# Mutational analysis of a minibinder against CheC

The target was the chemotaxis protein CheC from Eubacteriales.

Target sequence: MKNFHELNGLELDTLREIGSIGTGNAATALSGMLGGEVRITMPEVRIMGYNEAIDWIGGPEAITAGVLVRLSGEINGIMLSVQQLKFVNLVLEHLVDYKIEDYADLTDMEKSVLVEVGNIMISTFVNALSELAGITIRVTVPCFAVDMQGAILSVPMVEFGGQTDYLMTIGADFIIDQNVVPCRLLLSPDVLSLNFLLKKLGVMDA

Starting binder sequence: GSKYIFIMPGFSPFDVRLVRNLLAAMAEEYNRARREAREMGLSPEEEKEYIKKGMNEALAEFRRKFDAAVEAHQ

In silico complex, binder last:
Amino acid sequence: MKNFHELNGLELDTLREIGSIGTGNAATALSGMLGGEVRITMPEVRIMGYNEAIDWIGGPEAITAGVLVRLSGEINGIMLSVQQLKFVNLVLEHLVDYKIEDYADLTDMEKSVLVEVGNIMISTFVNALSELAGITIRVTVPCFAVDMQGAILSVPMVEFGGQTDYLMTIGADFIIDQNVVPCRLLLSPDVLSLNFLLKKLGVMDA
Amino acid sequence: GSKYIFIMPGFSPFDVRLVRNLLAAMAEEYNRARREAREMGLSPEEEKEYIKKGMNEALAEFRRKFDAAVEAHQ
């Protein structure tokens, strides 16, 4: 059984390709939704522990939103799309011409739009993974949670107990009307799903 | 700051409780560890590491409780 942190260069390069396709498709979908050009930087795909993910996201303290889904089918796990305040405000500016300072100020309509944005982010990555690996993955209806970043980042890690202490992170930046905003996705697959995925990706690369 | 969960249909009551309890536990630990680090006079970098250690330990404890609860119901 391959440990999560033992991914070789080829496995990581394949995951980066999936990330590039997924984030590119997400940018296209967001362009349609926002009615303007959305560009994206080359994604970085990494394997990191909880403490590294806290540093990667910018510390534990800031309040953020997270869109969470359960993956099922040939891959099982929890996937998280992080929506930091700068990103939320950019989306809101295209919808309602104002900004918020506190997530408590979001209306139910605005929460529903942000949930849909998160669902687009997750689904485009999952579709890229499904197509490139030749597997079927179902995605649940999402959950939207607001809390400090350290708490939000812990949610994907709890479902599988101590089976894995690592997250797969996909990081890129969206460029929307010359504003640069982070795109941050985290996946915590169970151990069996990870090994299955790596086998499928290795076969495709060979 | 502002904390809440907006649950779409498809999350079980158990998943809602899990997420709610986990978020509360991790936020509580952050505040406790930060307070302790500042009372100790730690440098900003030392405070950061102290908080990360505390949060990692809280996460590990929560995972153990989750595993025990699952086993008790099987």

All structures and binding outcomes described here were computed rather than measured.

## Ala27→Arg

With the starting design as the reference, Ala27→Arg raised predicted affinity. Alanine at this position in the binder's first helix touched only target Met148. Arginine kept that contact, lay against target Asp147 and formed a salt bridge with it. Its long, positively charged side chain probably suited this pairing of a hydrophobic and an acidic residue. Contacts near the binder's N-terminus also shifted, with Ile5 replacing Tyr4 and Phe6 against target Val146 and Phe144. This variant became the reference.

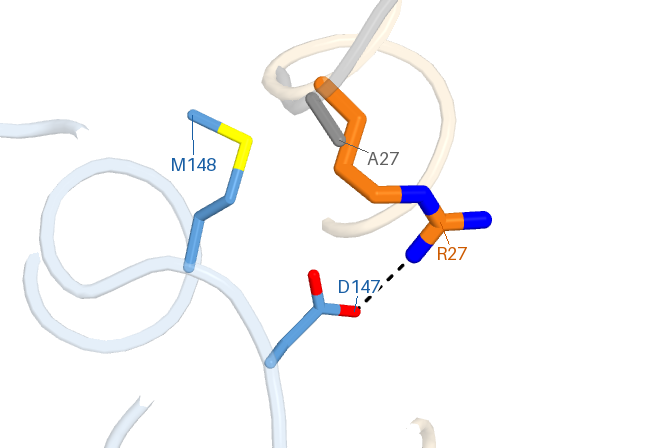
Ala27→Arg, with the old side chain in gray, the new one in orange, and target Asp147 and Met148 in blue. Dashes in these pictures mark polar contacts in a single prediction; only those that persist from model to model count as bonds in the text.

## Met8→Glu, Leu59→Arg and Arg63→Lys

Introducing Met8→Glu, Leu59→Arg and Arg63→Lys produced a large decline in predicted binding. Glutamate at loop position 8 lost methionine's contact with target Cys143. In the binder's second helix, Arg59 stayed against target Tyr50, exchanged Met157 for Ser154 and paired with Asp165, while binder Lys63 lacked the salt bridge and backbone hydrogen bonds of Arg63. Placing charges at two hydrophobic contacts may have been costly, but the effects were not separated. The reference was retained.

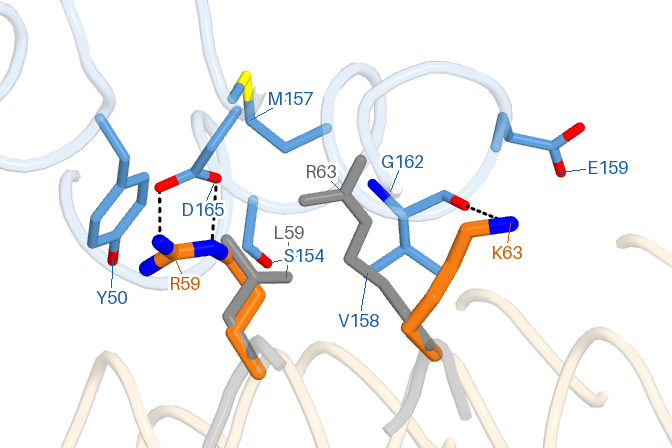
Arg63→Lys and Leu59→Arg beside target Tyr50, Ser154, Met157, Val158 and Asp165.

## Arg63→Gln

In terms of predicted binding, Arg63→Gln was a step backward from the reference. Arginine had formed a salt bridge with target Asp165 and hydrogen bonds to the backbone of Met157 and Thr164. The shorter, neutral glutamine made none of these and only grazed the surface, suggesting a need for reach and positive charge. The mutation was dropped.

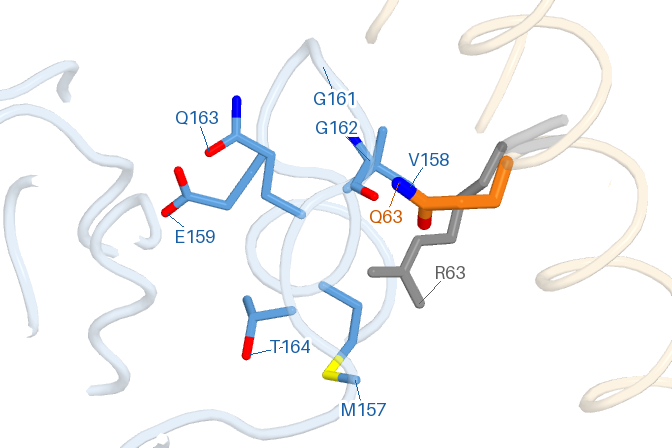
Arg63→Gln near target Met157, Val158, Glu159 and Thr164.

## Arg27→Ile

Relative to the reference, Arg27→Ile sharply lowered predicted affinity. The variant could not be placed reliably on the target, so its contacts were unknown. A short, branched, uncharged side chain could not have reproduced the salt bridge to target Asp147, which may account for part of the loss. The binder kept Arg27.

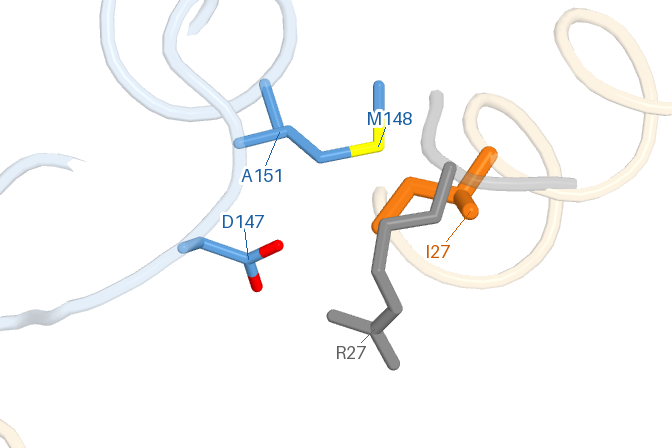
Arg27→Ile, laid onto the earlier design's pose, with target Asp147, Met148 and Ala151.

## Asn31→Phe

Introducing Asn31→Phe improved modelled binding. Asparagine, one helical turn beyond binder Arg27, had made no lasting contact with the target, whereas phenylalanine rested against target Met148. The ring probably added hydrophobic cover to a methionine that the binder already engaged. This variant became the reference.

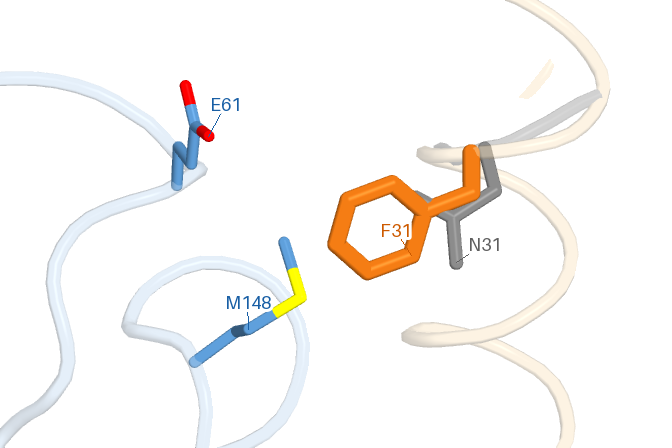
Asn31→Phe with target Glu61 and Met148.

## Arg63→Lys and Phe66→Trp

For predicted binding, Arg63→Lys with Phe66→Trp was an improvement over the reference. Lysine preserved the salt bridge to target Asp165, hydrogen-bonded to the backbone of Thr164 instead of Met157, and lay along Met157, Val158 and Gly162. Tryptophan, further along the second helix, stayed on target Val158 but lost Glu159. Binder Met55 gained contact with target Tyr50, while binder Phe62 left target Val158. These changes did not reveal which mutation helped, and both were carried forward.

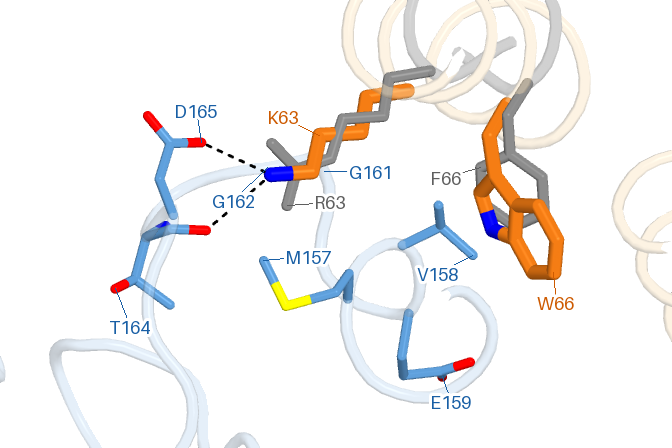
Arg63→Lys and Phe66→Trp with target Met157, Val158, Glu159, Thr164 and Asp165.

## Phe6→Leu, Asp15→Glu and Lys63→Arg

With the reference as the baseline, Phe6→Leu, Asp15→Glu and Lys63→Arg together raised predicted affinity. The restored arginine bonded to the backbone of both target Met157 and Thr164 and still paired with Asp165. Leucine in the binder's strand, like phenylalanine before it, only brushed target Phe144 and Ala145. Glutamate in the first helix gave up aspartate's salt bridge to target Arg70. Elsewhere, binder Leu23 gained contact with target Asp147, and binder Ile5 lost target Tyr103. This mixture did not clearly explain the gain. All three mutations entered the reference.

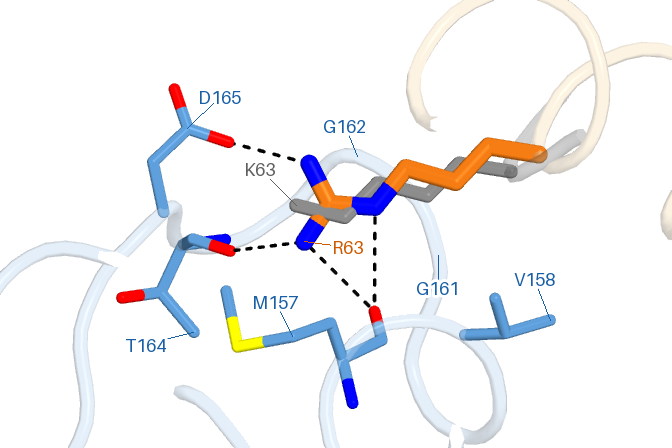
Lys63→Arg with target Met157, Thr164 and Asp165.

## Tyr4→Phe, Leu6→Phe and Val19→Ile

Combining Tyr4→Phe, Leu6→Phe and Val19→Ile led to a decline in computed binding. Binder position 4 still lay against target Asp147 without its hydroxyl, and position 6 remained peripheral. The larger isoleucine in the first helix made fuller contact with target Val155, but binder Leu23 lost target Asp147. The contacts offered no clear cause, and the variant was set aside.

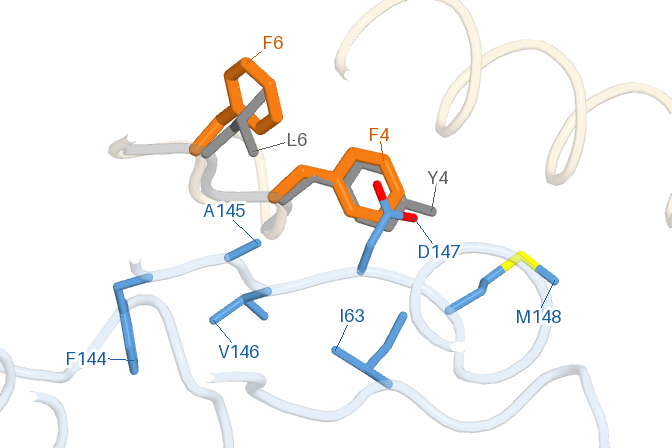
Tyr4→Phe and Leu6→Phe beside target Phe144, Ala145, Val146 and Asp147.

## Phe31→His and Lys48→Tyr

In terms of predicted binding, Phe31→His with Lys48→Tyr was neither a gain nor a loss. The more polar histidine gave up most of phenylalanine's contact with target Met148. In the second helix, where lysine had scarcely reached target Asp55, tyrosine hydrogen-bonded to it and leaned on target Gly59 and Pro60. Nearby, binder Lys52 and Asn56 lost their hydrogen bonds to target Asn51. Gains and losses may have cancelled, and neither mutation was kept.

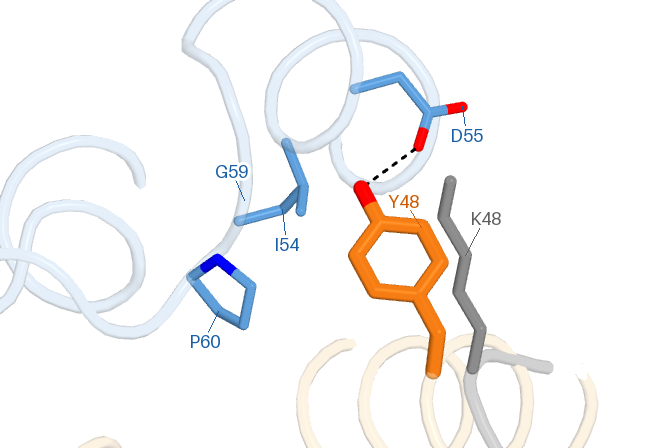
Lys48→Tyr with target Ile54, Asp55, Gly59 and Pro60.

## Leu22→Lys and Leu59→Phe

Compared with the reference, Leu22→Lys and Leu59→Phe greatly lowered predicted affinity. Leu22, in the binder's first helix, had covered target Ser154, Val155 and Val158, whereas lysine found no stable partner. Phenylalanine kept leucine's contacts with target Tyr50 and Met157 and added Ser154. Uncovering the two valines was a plausible cause, although a penalty from the bulkier ring could not be excluded. The reference stood.

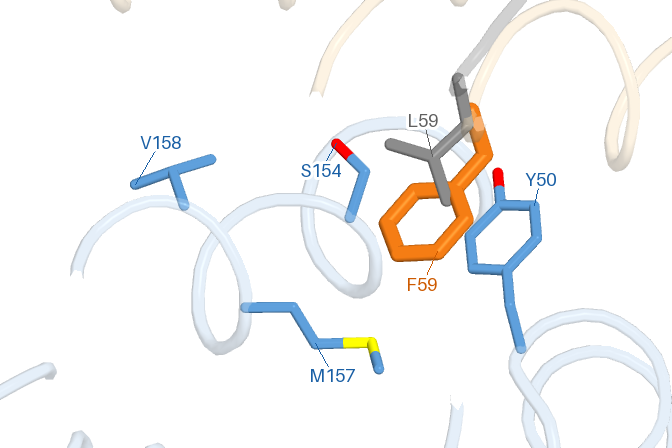
Leu59→Phe with target Tyr50, Ser154, Met157 and Val158.

## Asn56→Asp and Arg63→Lys

Introducing Asn56→Asp and Arg63→Lys gave essentially no shift in expected binding. Aspartate, similar in size to asparagine, maintained the hydrogen bond from the second helix to target Asn51. Lysine lost arginine's backbone hydrogen bonds but still paired with target Asp165. Each position thus appeared to keep its main interaction. The variant was not adopted.

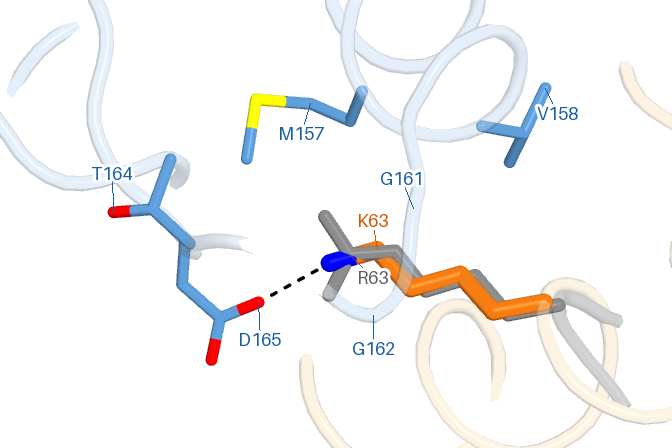
Arg63→Lys with target Met157, Val158, Thr164 and Asp165.

## Ile5→Ala, Pro9→Gln and Leu22→His

For modelled binding, the combination of Ile5→Ala, Pro9→Gln and Leu22→His was a step backward. Alanine preserved the binder strand's backbone hydrogen bond with target Val146 but no longer reached Phe144. Glutamine in the following loop kept target Val141 and lost Cys143. Histidine hydrogen-bonded to target Ser154 but left Val155 and Val158. Each mutation removed nonpolar contact, so any of them could have contributed. None was retained.

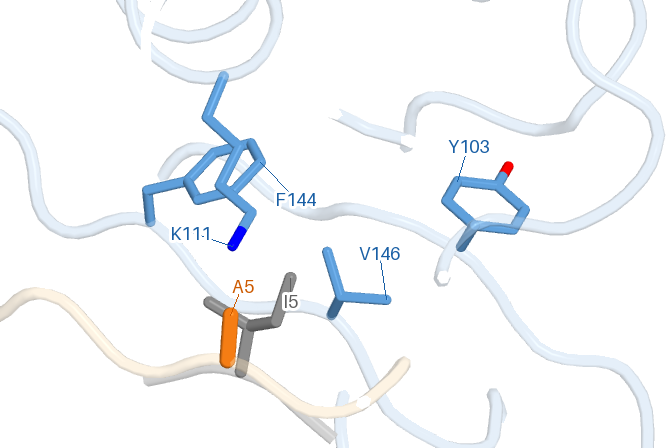
Ile5→Ala with target Tyr103, Lys111, Phe144 and Val146.

## Arg63→Lys

On its own, Arg63→Lys kept predicted affinity at about the reference level. Lysine gave up the hydrogen bonds to the target backbone, lay against target Met157, Val158 and Gly162, and preserved the salt bridge with Asp165. Taken with the glutamine result, this suggested that charge mattered more than the backbone bonds. It also pointed indirectly to the accompanying mutations as the source of the two earlier gains involving position 63. Arginine stayed in the reference.

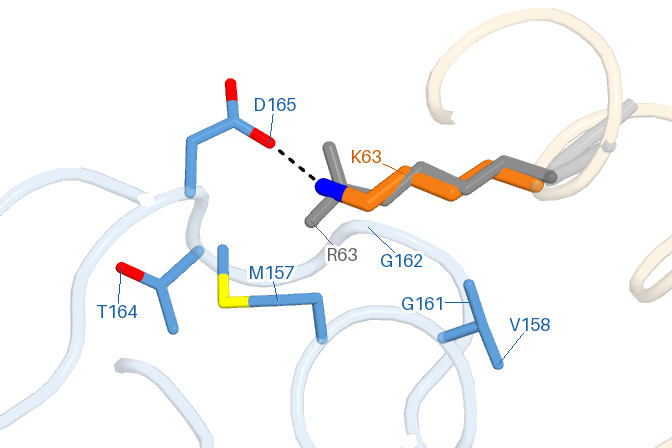
Arg63→Lys beside target Met157, Val158, Gly162 and Asp165.

## Lys52→Glu

Introducing Lys52→Glu caused no appreciable shift in predicted binding. This second-helix residue kept its packing and backbone hydrogen bond with target Asn51, but its salt bridge to target Asp55 gave way to two negative charges close together. The contacts did not explain this tolerance, although exposure to water can weaken both attraction and repulsion. The reference was unchanged.

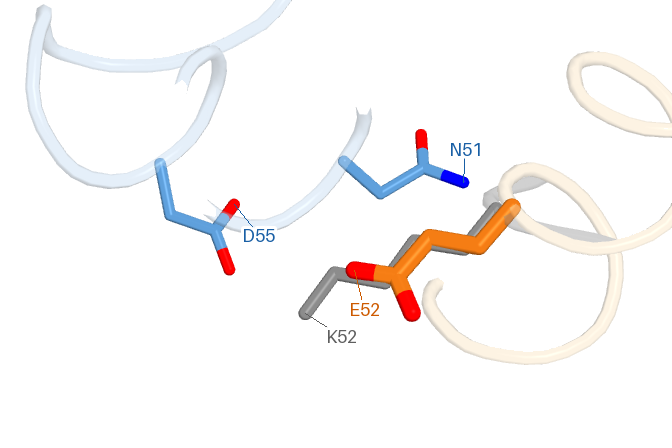
Lys52→Glu with target Asn51 and Asp55.

## Leu23→Met, Arg27→Phe and Leu59→Phe

In terms of predicted binding, Leu23→Met, Arg27→Phe and Leu59→Phe together were a large step backward. Methionine matched leucine's contacts with target Asp147, Ala151 and Val155. Binder Phe27 still touched target Met148 but lost Asp147 and the salt bridge, and binder Phe31 came away from Met148. Binder Phe59 added contacts with target Ser154 and Val158. Losing the charge pair was a likely cause, consistent with Arg27→Ile, though Phe59 had also appeared in another much poorer variant. The mutations were discarded.

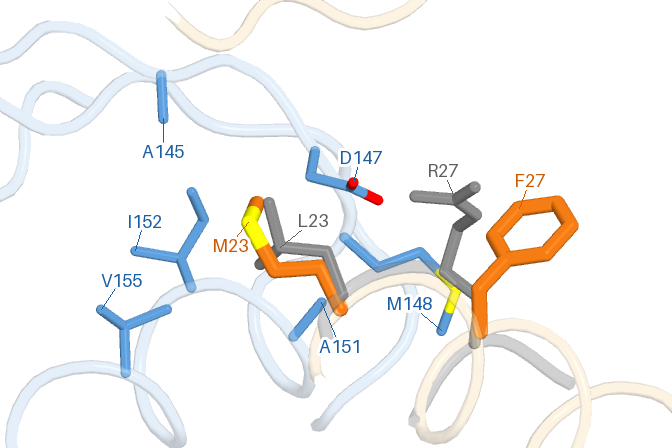
Leu23→Met and Arg27→Phe with target Asp147, Met148, Ala151 and Val155.

## Final design and target preferences

The best design overall carried Phe6→Leu, Asp15→Glu, Ala27→Arg, Asn31→Phe and Phe66→Trp. Its predicted binding was far better than that of the start, and its interface was modelled with confidence.

Final binder sequence: GSKYILIMPGFSPFEVRLVRNLLAAMREEYFRARREAREMGLSPEEEKEYIKKGMNEALAEFRRKWDAAVEAHQ

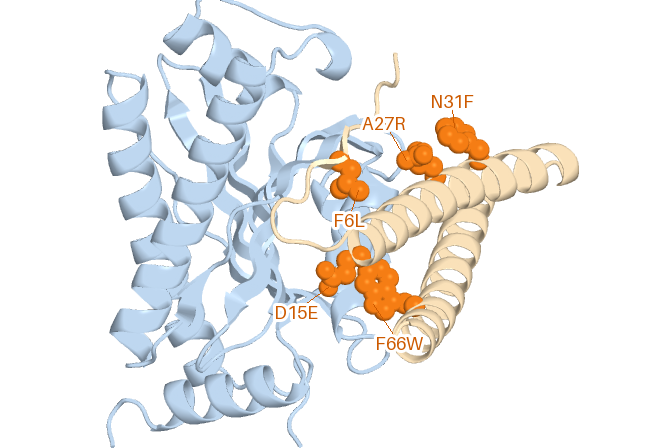
The final complex, with the target in pale blue, the binder in pale orange and side chains that differ from the start as orange spheres.

The predictions favored two positive charges on the binder: arginine at position 27, facing target Asp147, and arginine or lysine at position 63, facing target Asp165. Salt bridges from binder positions 15 and 52 appeared dispensable. Phenylalanine was favored over asparagine at position 31, against target Met148.

On the less direct evidence of combined mutations, the predictions also favored leucine at binder position 22 over target Val155 and Val158, leucine at 59 against target Tyr50 and Met157, and tryptophan at 66 on target Val158. The same held for nonpolar binder residues Ile5, Met8 and Pro9 along the target segment from Val141 to Val146. They argued against uncharged side chains at positions 27 and 63, and against polar or charged replacements at 8, 9, 22 and 59, even where these offered a new hydrogen bond or salt bridge.